# A helical minibinder against a halobacterial ester cyclase

The target was an ester cyclase from Halobacteria, or possibly one domain of it: MTDSEPTSQLEANKRLARRIPEEIFAEGDLDLLDELYAEDAVERNAMGTHRGRPAIRESYNSFLTAFPDVSQTVENIVAEGDLVAVRITSRGTHKGELGGLEPTGKEIEVQQMFFARIKDGRITERWFLPDNLSLLQQLGVIDFPPS

The starting binder had 64 residues: PTKRQIGIKNSKEGIEEHYDLIDMLKENSDGFPKDILEDAFKRSKREIIALKLWIEVLEEKDRS

Backbone model:
Amino acid sequence: MTDSEPTSQLEANKRLARRIPEEIFAEGDLDLLDELYAEDAVERNAMGTHRGRPAIRESYNSFLTAFPDVSQTVENIVAEGDLVAVRITSRGTHKGELGGLEPTGKEIEVQQMFFARIKDGRITERWFLPDNLSLLQQLGVIDFPPS
Amino acid sequence: PTKRQIGIKNSKEGIEEHYDLIDMLKENSDGFPKDILEDAFKRSKREIIALKLWIEVLEEKDRS
């Protein structure tokens, strides 16, 4: 009985990455950024590119202000090398300002994805794929024809 | 800069970020399941479409 070093590390990386939807966003616990992210981490999300923990915290706080009741469910998680791919379903109600957009009161449910690069047990980079097309359509902000 | 001008700038940055992500995944595709990578490429292309549409919306409002 032995776990290989790569398999054990991949499982640890998955456990770390899933804490973003399950703890940071589900509980609004932005202090976890100090534990989960490298000091100089780079976050690419719907609010832009954010370098360092304070900028990332600000972007997450803006999202939580817009959707204070957000919940995220991890649907699938895959790790290879130093990358983790996470598919999530995000649900919430647009109750606060979102990038200059006044609250619409509309409920959203979107399937989203992110990649996280992990080094030394901390997230060093994250790429968020929010499905903004579906999100903005559900908020009634754009009228995208059905494909 | 206005909120609209900031939004346009951020959206143009977002488009570049998605091209960069596609390139990063192509360079690091070994080992990931093909369906994961194809889903990510499809999603990134959808994000680019969404950002281009949003820029158009913001530019139209700037003209009024």

The site centred on target strands bearing the hydrophobic Leu83, Met113, Phe115, Trp127 and Leu129, with Arg44, Glu80 and Arg87 supplying charge. It extended over the loops around Met47 and Leu101, a helix beginning at Asn132, and the stretch from Val141 to Phe144. The binder laid two helices across this surface, joined by a loop carrying its Phe32.

All structures and shifts in binding described here were computed, not measured. Each step was compared with the baseline, the best design up to that point.

## The first helix and the target's strands

In the first step, the binder carrying E17M+H18D+I36M showed essentially no change in predicted affinity, so the start remained the baseline. Binder Glu17 had hydrogen-bonded to target Thr49; methionine gave that up and lay against Arg44, Asn45 and Trp127. Binder Asp18 made no lasting contact, while Met36 reached beyond target Val78 to Ala85, Arg87 and Met113. Added packing may have offset the lost hydrogen bonds.

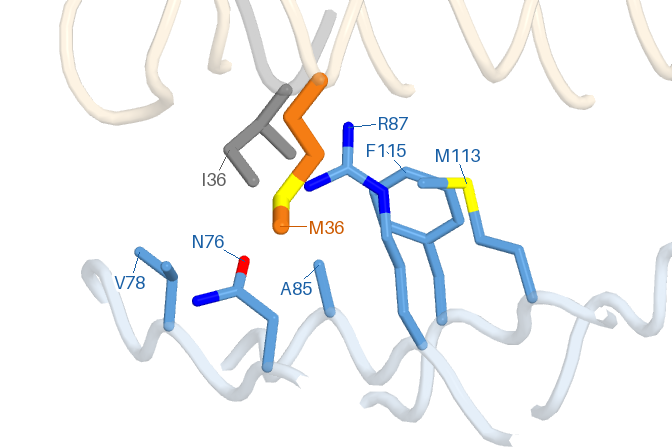
I36M near target Val78, Ala85, Arg87 and Met113, with the old side chain gray, the new one orange and target residues blue. Throughout, dashed lines are the polar contacts of just the one model drawn; the text goes by what most predictions agree on, which may be fewer bonds.

L21K+G31Y+I36M made the binder far inferior to the baseline in predicted binding. Binder Tyr31 and Met36 both gained contacts, and Lys21 hydrogen-bonded to the backbone of target Phe128. However, that lysine replaced a leucine lying against target Trp127 and Leu129, and partly burying a charge there probably cost more than the additions returned.

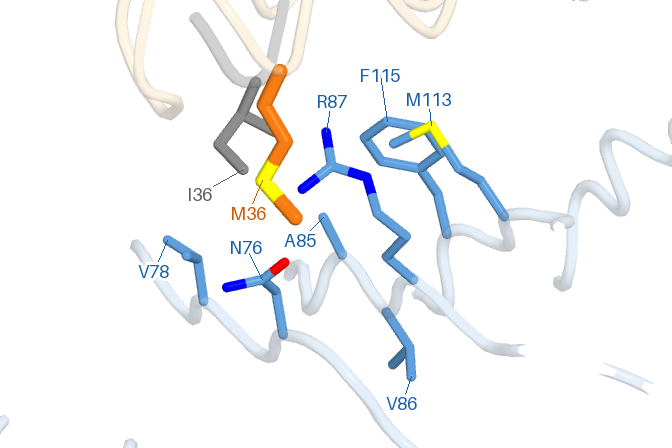
I36M among target Val78, Ala85 and Met113.

The E17A+M24F+W54L changes enhanced predicted affinity and became the baseline. Binder Ala17 still touched target Arg44, without the bonds to Thr49, and binder Phe24 added target Arg117 to the methionine's partners, Leu83 and Trp127. On the second helix, Trp54 had rested on target Val141 and Ile142, whereas leucine met Leu101 and Leu136. That aliphatic pairing may have been the better fit, though no single change could be credited.

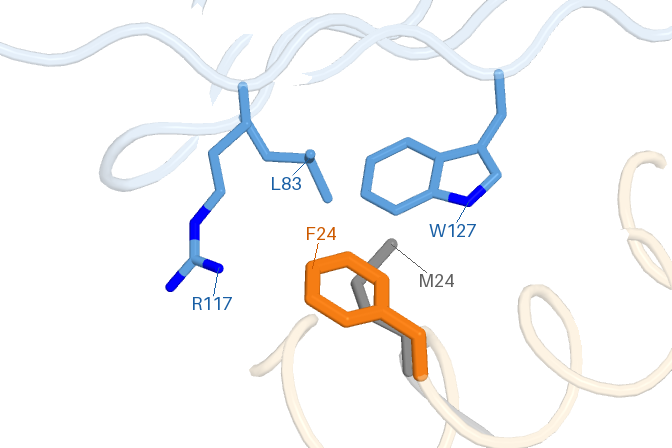
M24F beside target Leu83, Arg117 and Trp127.

Compared with this new baseline, the binder carrying A17L+A40V lost predicted affinity. The larger side chains found no new partners: Leu17 stayed on target Arg44, and Val40 on target Met113 and Phe115. Meanwhile binder Phe24 came away from target Leu83 and Arg117, suggesting that the extra bulk altered how the helices sat.

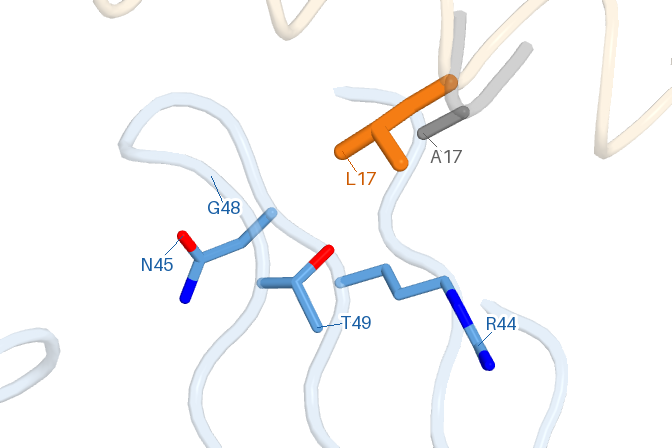
A17L beside target Arg44, Asn45, Gly48 and Thr49.

## The target's helix and flanking loops

K3Y+R46Q+I49L left the binder on par with the baseline in modelled binding and was not kept. Binder Tyr3 touched target Glu97 as lysine had. Binder Gln46 retained target Leu133 but gave up the arginine's salt bridge to Asp131 and hydrogen bond to Ser134, while binder Leu49 settled more firmly on target Phe144. Either those polar links were worth little or the packing compensated.

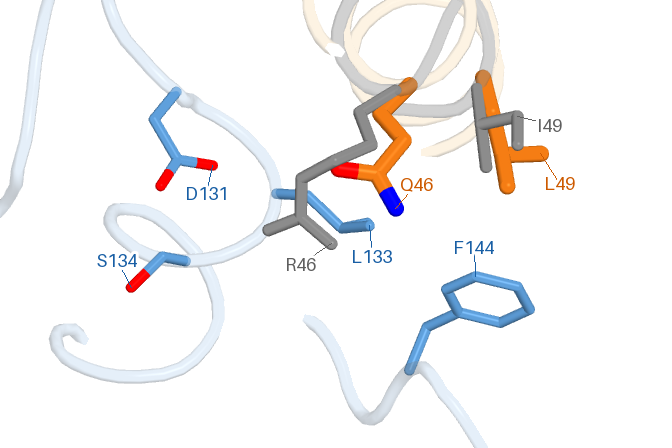
R46Q+I49L with target Asp131, Leu133, Ser134 and Phe144.

The N10Y+G31N pair was neutral for predicted affinity, and the baseline stood. Binder Tyr10 stayed against target Met47 but lost the asparagine's hydrogen bond to its backbone. Binder Asn31 reached target Leu83, where glycine had only grazed Glu80. These looked like small trades.

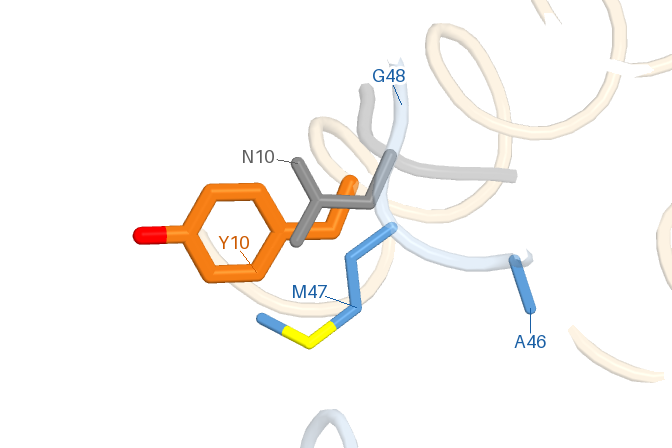
N10Y next to target Ala46, Met47 and Gly48.

Relative to the baseline, R4Q+A50K+L54D brought a large loss of predicted affinity. Binder Asp54 abandoned target Leu101 and Leu136, and binder Lys50 kept target Leu133 but lost Asn132. Binder position 4 had only a glancing contact with target Gly100 to lose. The likeliest cause was the replacement of two nonpolar interface residues with charged ones, which are costly to strip of water against leucines.

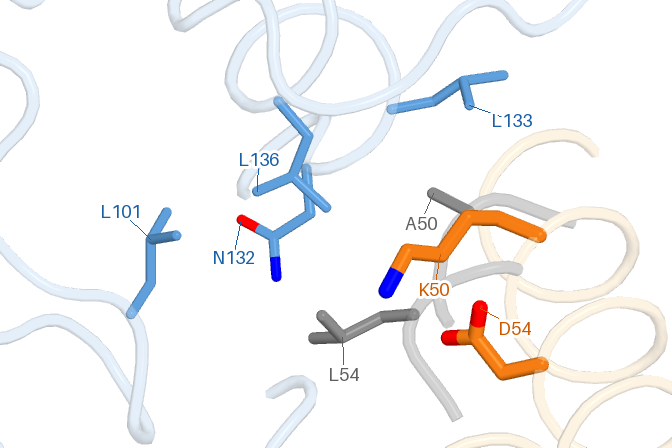
A50K+L54D with target Leu101, Asn132, Leu133 and Leu136.

G31N+L58E was predicted to make the binder much inferior to the baseline. Binder Asn31 touched target Glu80 and Leu83, but Glu58 lost the leucine's hold on target Gly100 and Leu101. Since G31N had already appeared in a neutral step, suspicion fell on L58E, which removed hydrophobic cover one turn beyond binder Leu54.

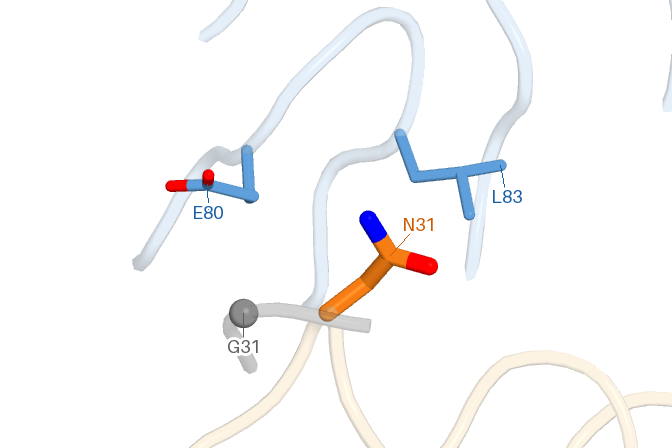
G31N beside target Glu80 and Leu83.

## Around target Phe115, Trp127 and Leu129

The R4Y+F24M changes raised predicted affinity and were carried forward. Binder Tyr4 only brushed target Gly100, as arginine had. The restored Met24 lay on target Phe115 and Trp127, giving up Leu83 and Arg117, and binder Lys3 gained a salt bridge to target Glu102. Flexible methionine may have suited this aromatic surface, and Phe24 may have been a passenger in the earlier gain, but neither step isolated that position.

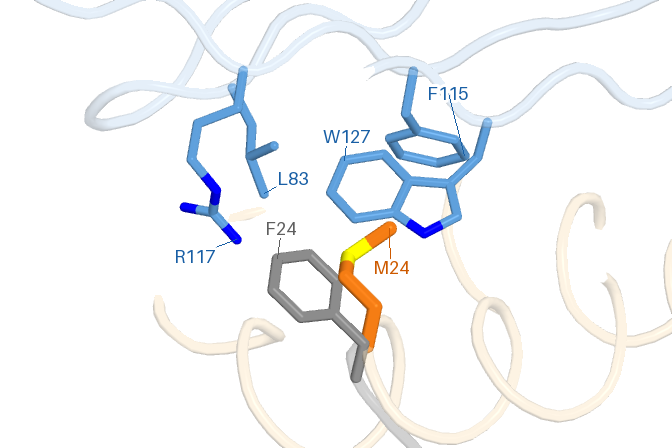
F24M among target Leu83, Phe115, Arg117 and Trp127.

Against the updated baseline, the binder carrying L21R+L25M showed a loss of computed affinity. Like lysine before it, Arg21 stayed on target Trp127 and Leu129 and hydrogen-bonded to the Phe128 backbone, again bringing charge onto a hydrophobic surface. Binder Met25 also lost the leucine's contact with target Phe115, so either change could have contributed.

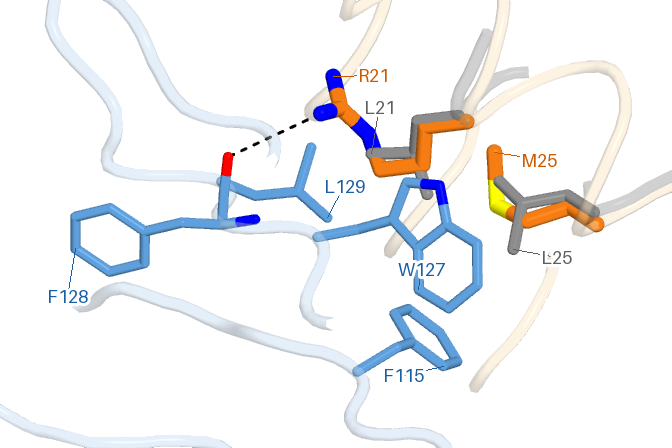
L21R+L25M with target Phe115, Trp127, Phe128 and Leu129.

In predicted binding, R43K+E47Q put the binder level with the baseline, which was retained. Binder Lys43 lost the hydrogen bond to the backbone of target Gln111 but still lay along Met113 and Leu129. Binder Gln47 preserved the glutamate's packing on target Pro130 and Asn132 and its bond to the Asn132 backbone. A negative charge therefore seemed dispensable there.

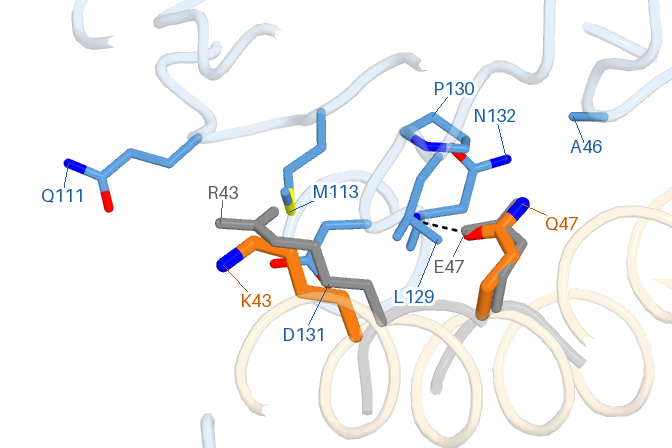
R43K+E47Q with target Gln111, Met113, Leu129, Pro130 and Asn132.

The G31K+S44I pair enhanced modelled affinity and gave the next baseline. Binder Ser44 had scarcely reached target Leu129, whereas isoleucine packed against it, plausibly extending the hydrophobic contact made by binder Leu21, which now also met target Phe115. Binder Lys31 rested against target Glu80, a complementary charge, although no salt bridge appeared. The two contributions could not be separated.

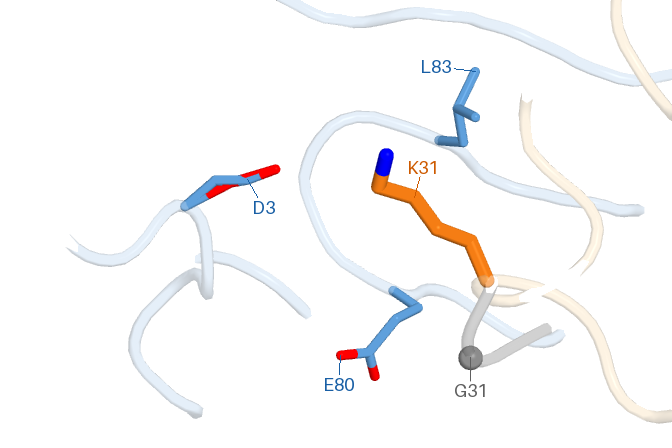
G31K near target Asp3, Glu80 and Leu83.

In comparison with that baseline, the binder carrying L21F+E47K showed a steep drop in predicted affinity. Binder Phe21 kept all of the leucine's partners. Binder Lys47, however, lost the hydrogen bonds to target Asn132 and the packing on Pro130. Glutamate and glutamine can accept hydrogen bonds and the lysine side chain cannot, which would fit all three residues seen here, though crowding by Phe21 remained possible.

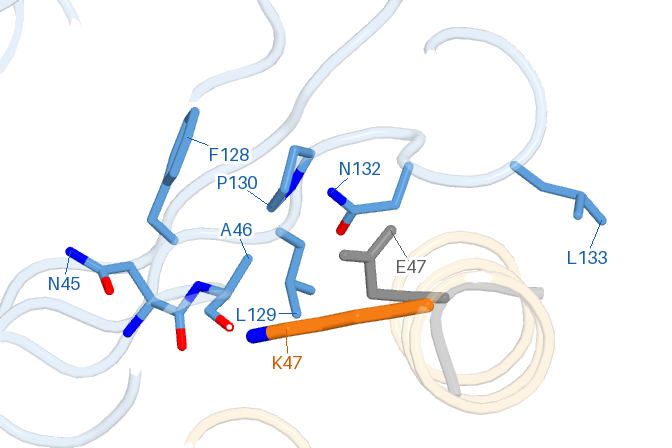
E47K near target Asn45, Ala46, Phe128, Pro130 and Asn132.

H18T+R43L left expected binding on par with the baseline and was not adopted. Binder His18 and Arg43 had hydrogen-bonded to the backbones of target Phe128 and Gln111, respectively, and both bonds disappeared. Binder Leu43 still covered target Met113 and Leu129 and added Gln112 and Asp131, so packing apparently served about as well.

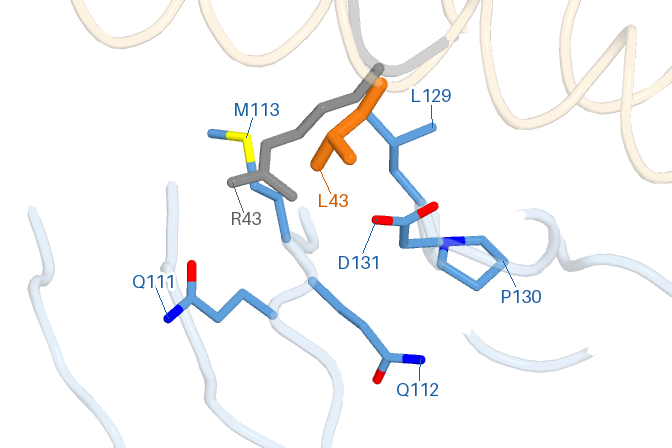
R43L among target Gln111, Gln112, Met113, Leu129 and Asp131.

## The target's Met47 and Leu101 loops and the strand face

The S11I+G14T+I49V changes reduced predicted affinity. Binder Ile11 lost the serine's light touch on target Ala46, and binder Val49 stayed on target Phe144. Binder Thr14 gained hydrogen bonds to the backbone of target Asn45, Ala46 and Gly48, so the direct contacts did not readily explain the loss. Glycine may have allowed a closer approach, since binder Ala17 lost target Gly48 and binder His18 lost its bond to target Phe128.

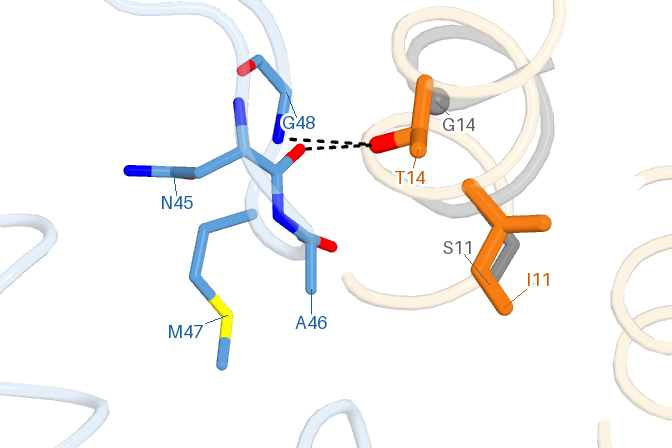
S11I+G14T beside target Asn45, Ala46, Met47 and Gly48.

Set against the baseline, the binder carrying L54E+L58T had lower computed affinity. Its two leucines had together covered target Gly100, Leu101 and Leu136, and neither polar replacement held a stable contact. This agreed with the earlier steps containing L54D and L58E, and supported a need for nonpolar side chains at this end of the second helix.

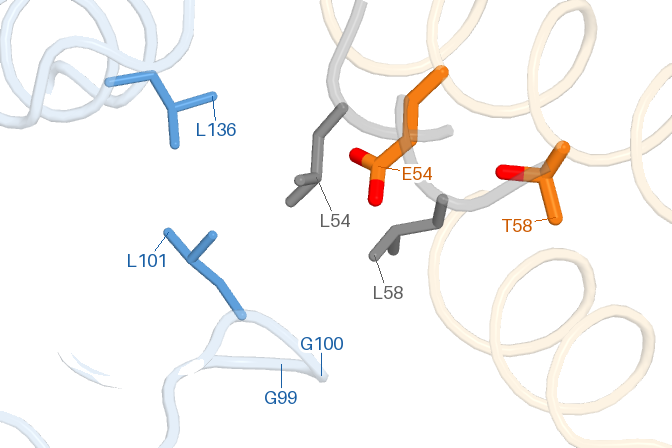
L54E+L58T with target Gly99, Gly100, Leu101 and Leu136.

S11T+D35G made the binder comparable to the baseline in predicted binding and was set aside. Binder Thr11 only skimmed target Ala46 and Met47. Glycine removed the salt bridge from binder Asp35 to target Arg87, perhaps cheaply because binder Asp39 paired with the same arginine.

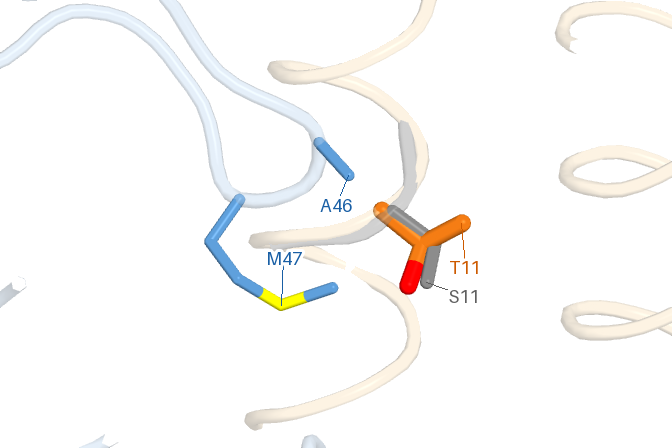
S11T next to target Ala46 and Met47.

The R43A+I44V pair was neutral with respect to predicted affinity, leaving the baseline in place. Binder Ala43 gave up target Gln111 and Met113, yet both shortened side chains still touched Leu129. As with lysine and leucine at binder position 43, keeping that nonpolar contact may have been enough.

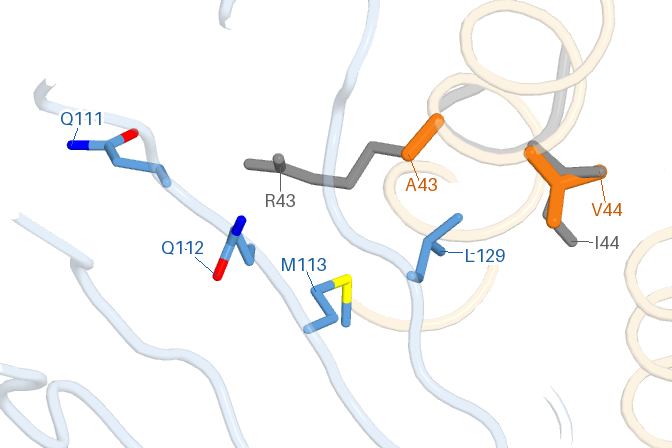
R43A+I44V with target Gln111, Gln112, Met113 and Leu129.

## The interface as a whole

The best design carried R4Y+E17A+G31K+S44I+W54L, with position 24 back at methionine. It was predicted to bind far better than the start, and its interface was modelled with confidence.

Its sequence was: PTKYQIGIKNSKEGIEAHYDLIDMLKENSDKFPKDILEDAFKRIKREIIALKLLIEVLEEKDRS

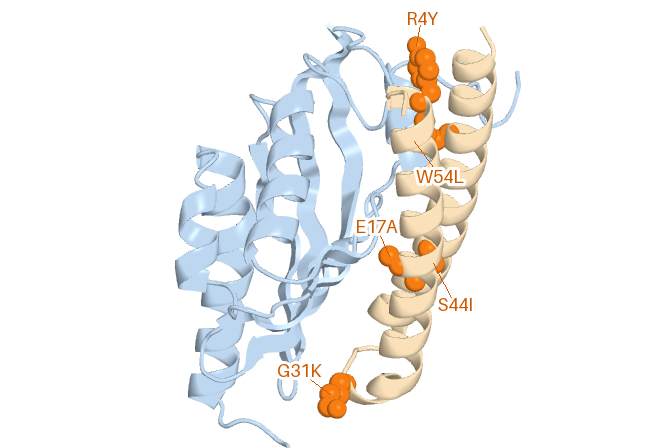
The final complex, with the target pale blue, the binder pale orange and side chains that differ from the start as orange spheres.

The predictions favored hydrophobic cover in two regions, although every step combined changes and single-position preferences remained inferences. Binder Leu21, Met24, Leu25, Phe32, Ala40 and Ile44 covered the target's strands around Phe115, Trp127 and Leu129. Binder Ala50, Leu54 and Leu58 covered target Leu101, Leu133 and Leu136. Between these regions, the models preferred a hydrogen-bond acceptor, glutamate or glutamine, at binder position 47 facing target Asn132.

On the binder, the predictions also favored small residues at 14, 17 and 40, although methionine at 17 appeared in a neutral step, and lysine at 31 beside target Glu80. Position 43 was permissive, and the salt bridges from 35 and 46 seemed expendable. The changes to avoid, by these predictions, were positive charge at 21, 47 or 50 and charged or polar replacements for the leucines at 54 and 58.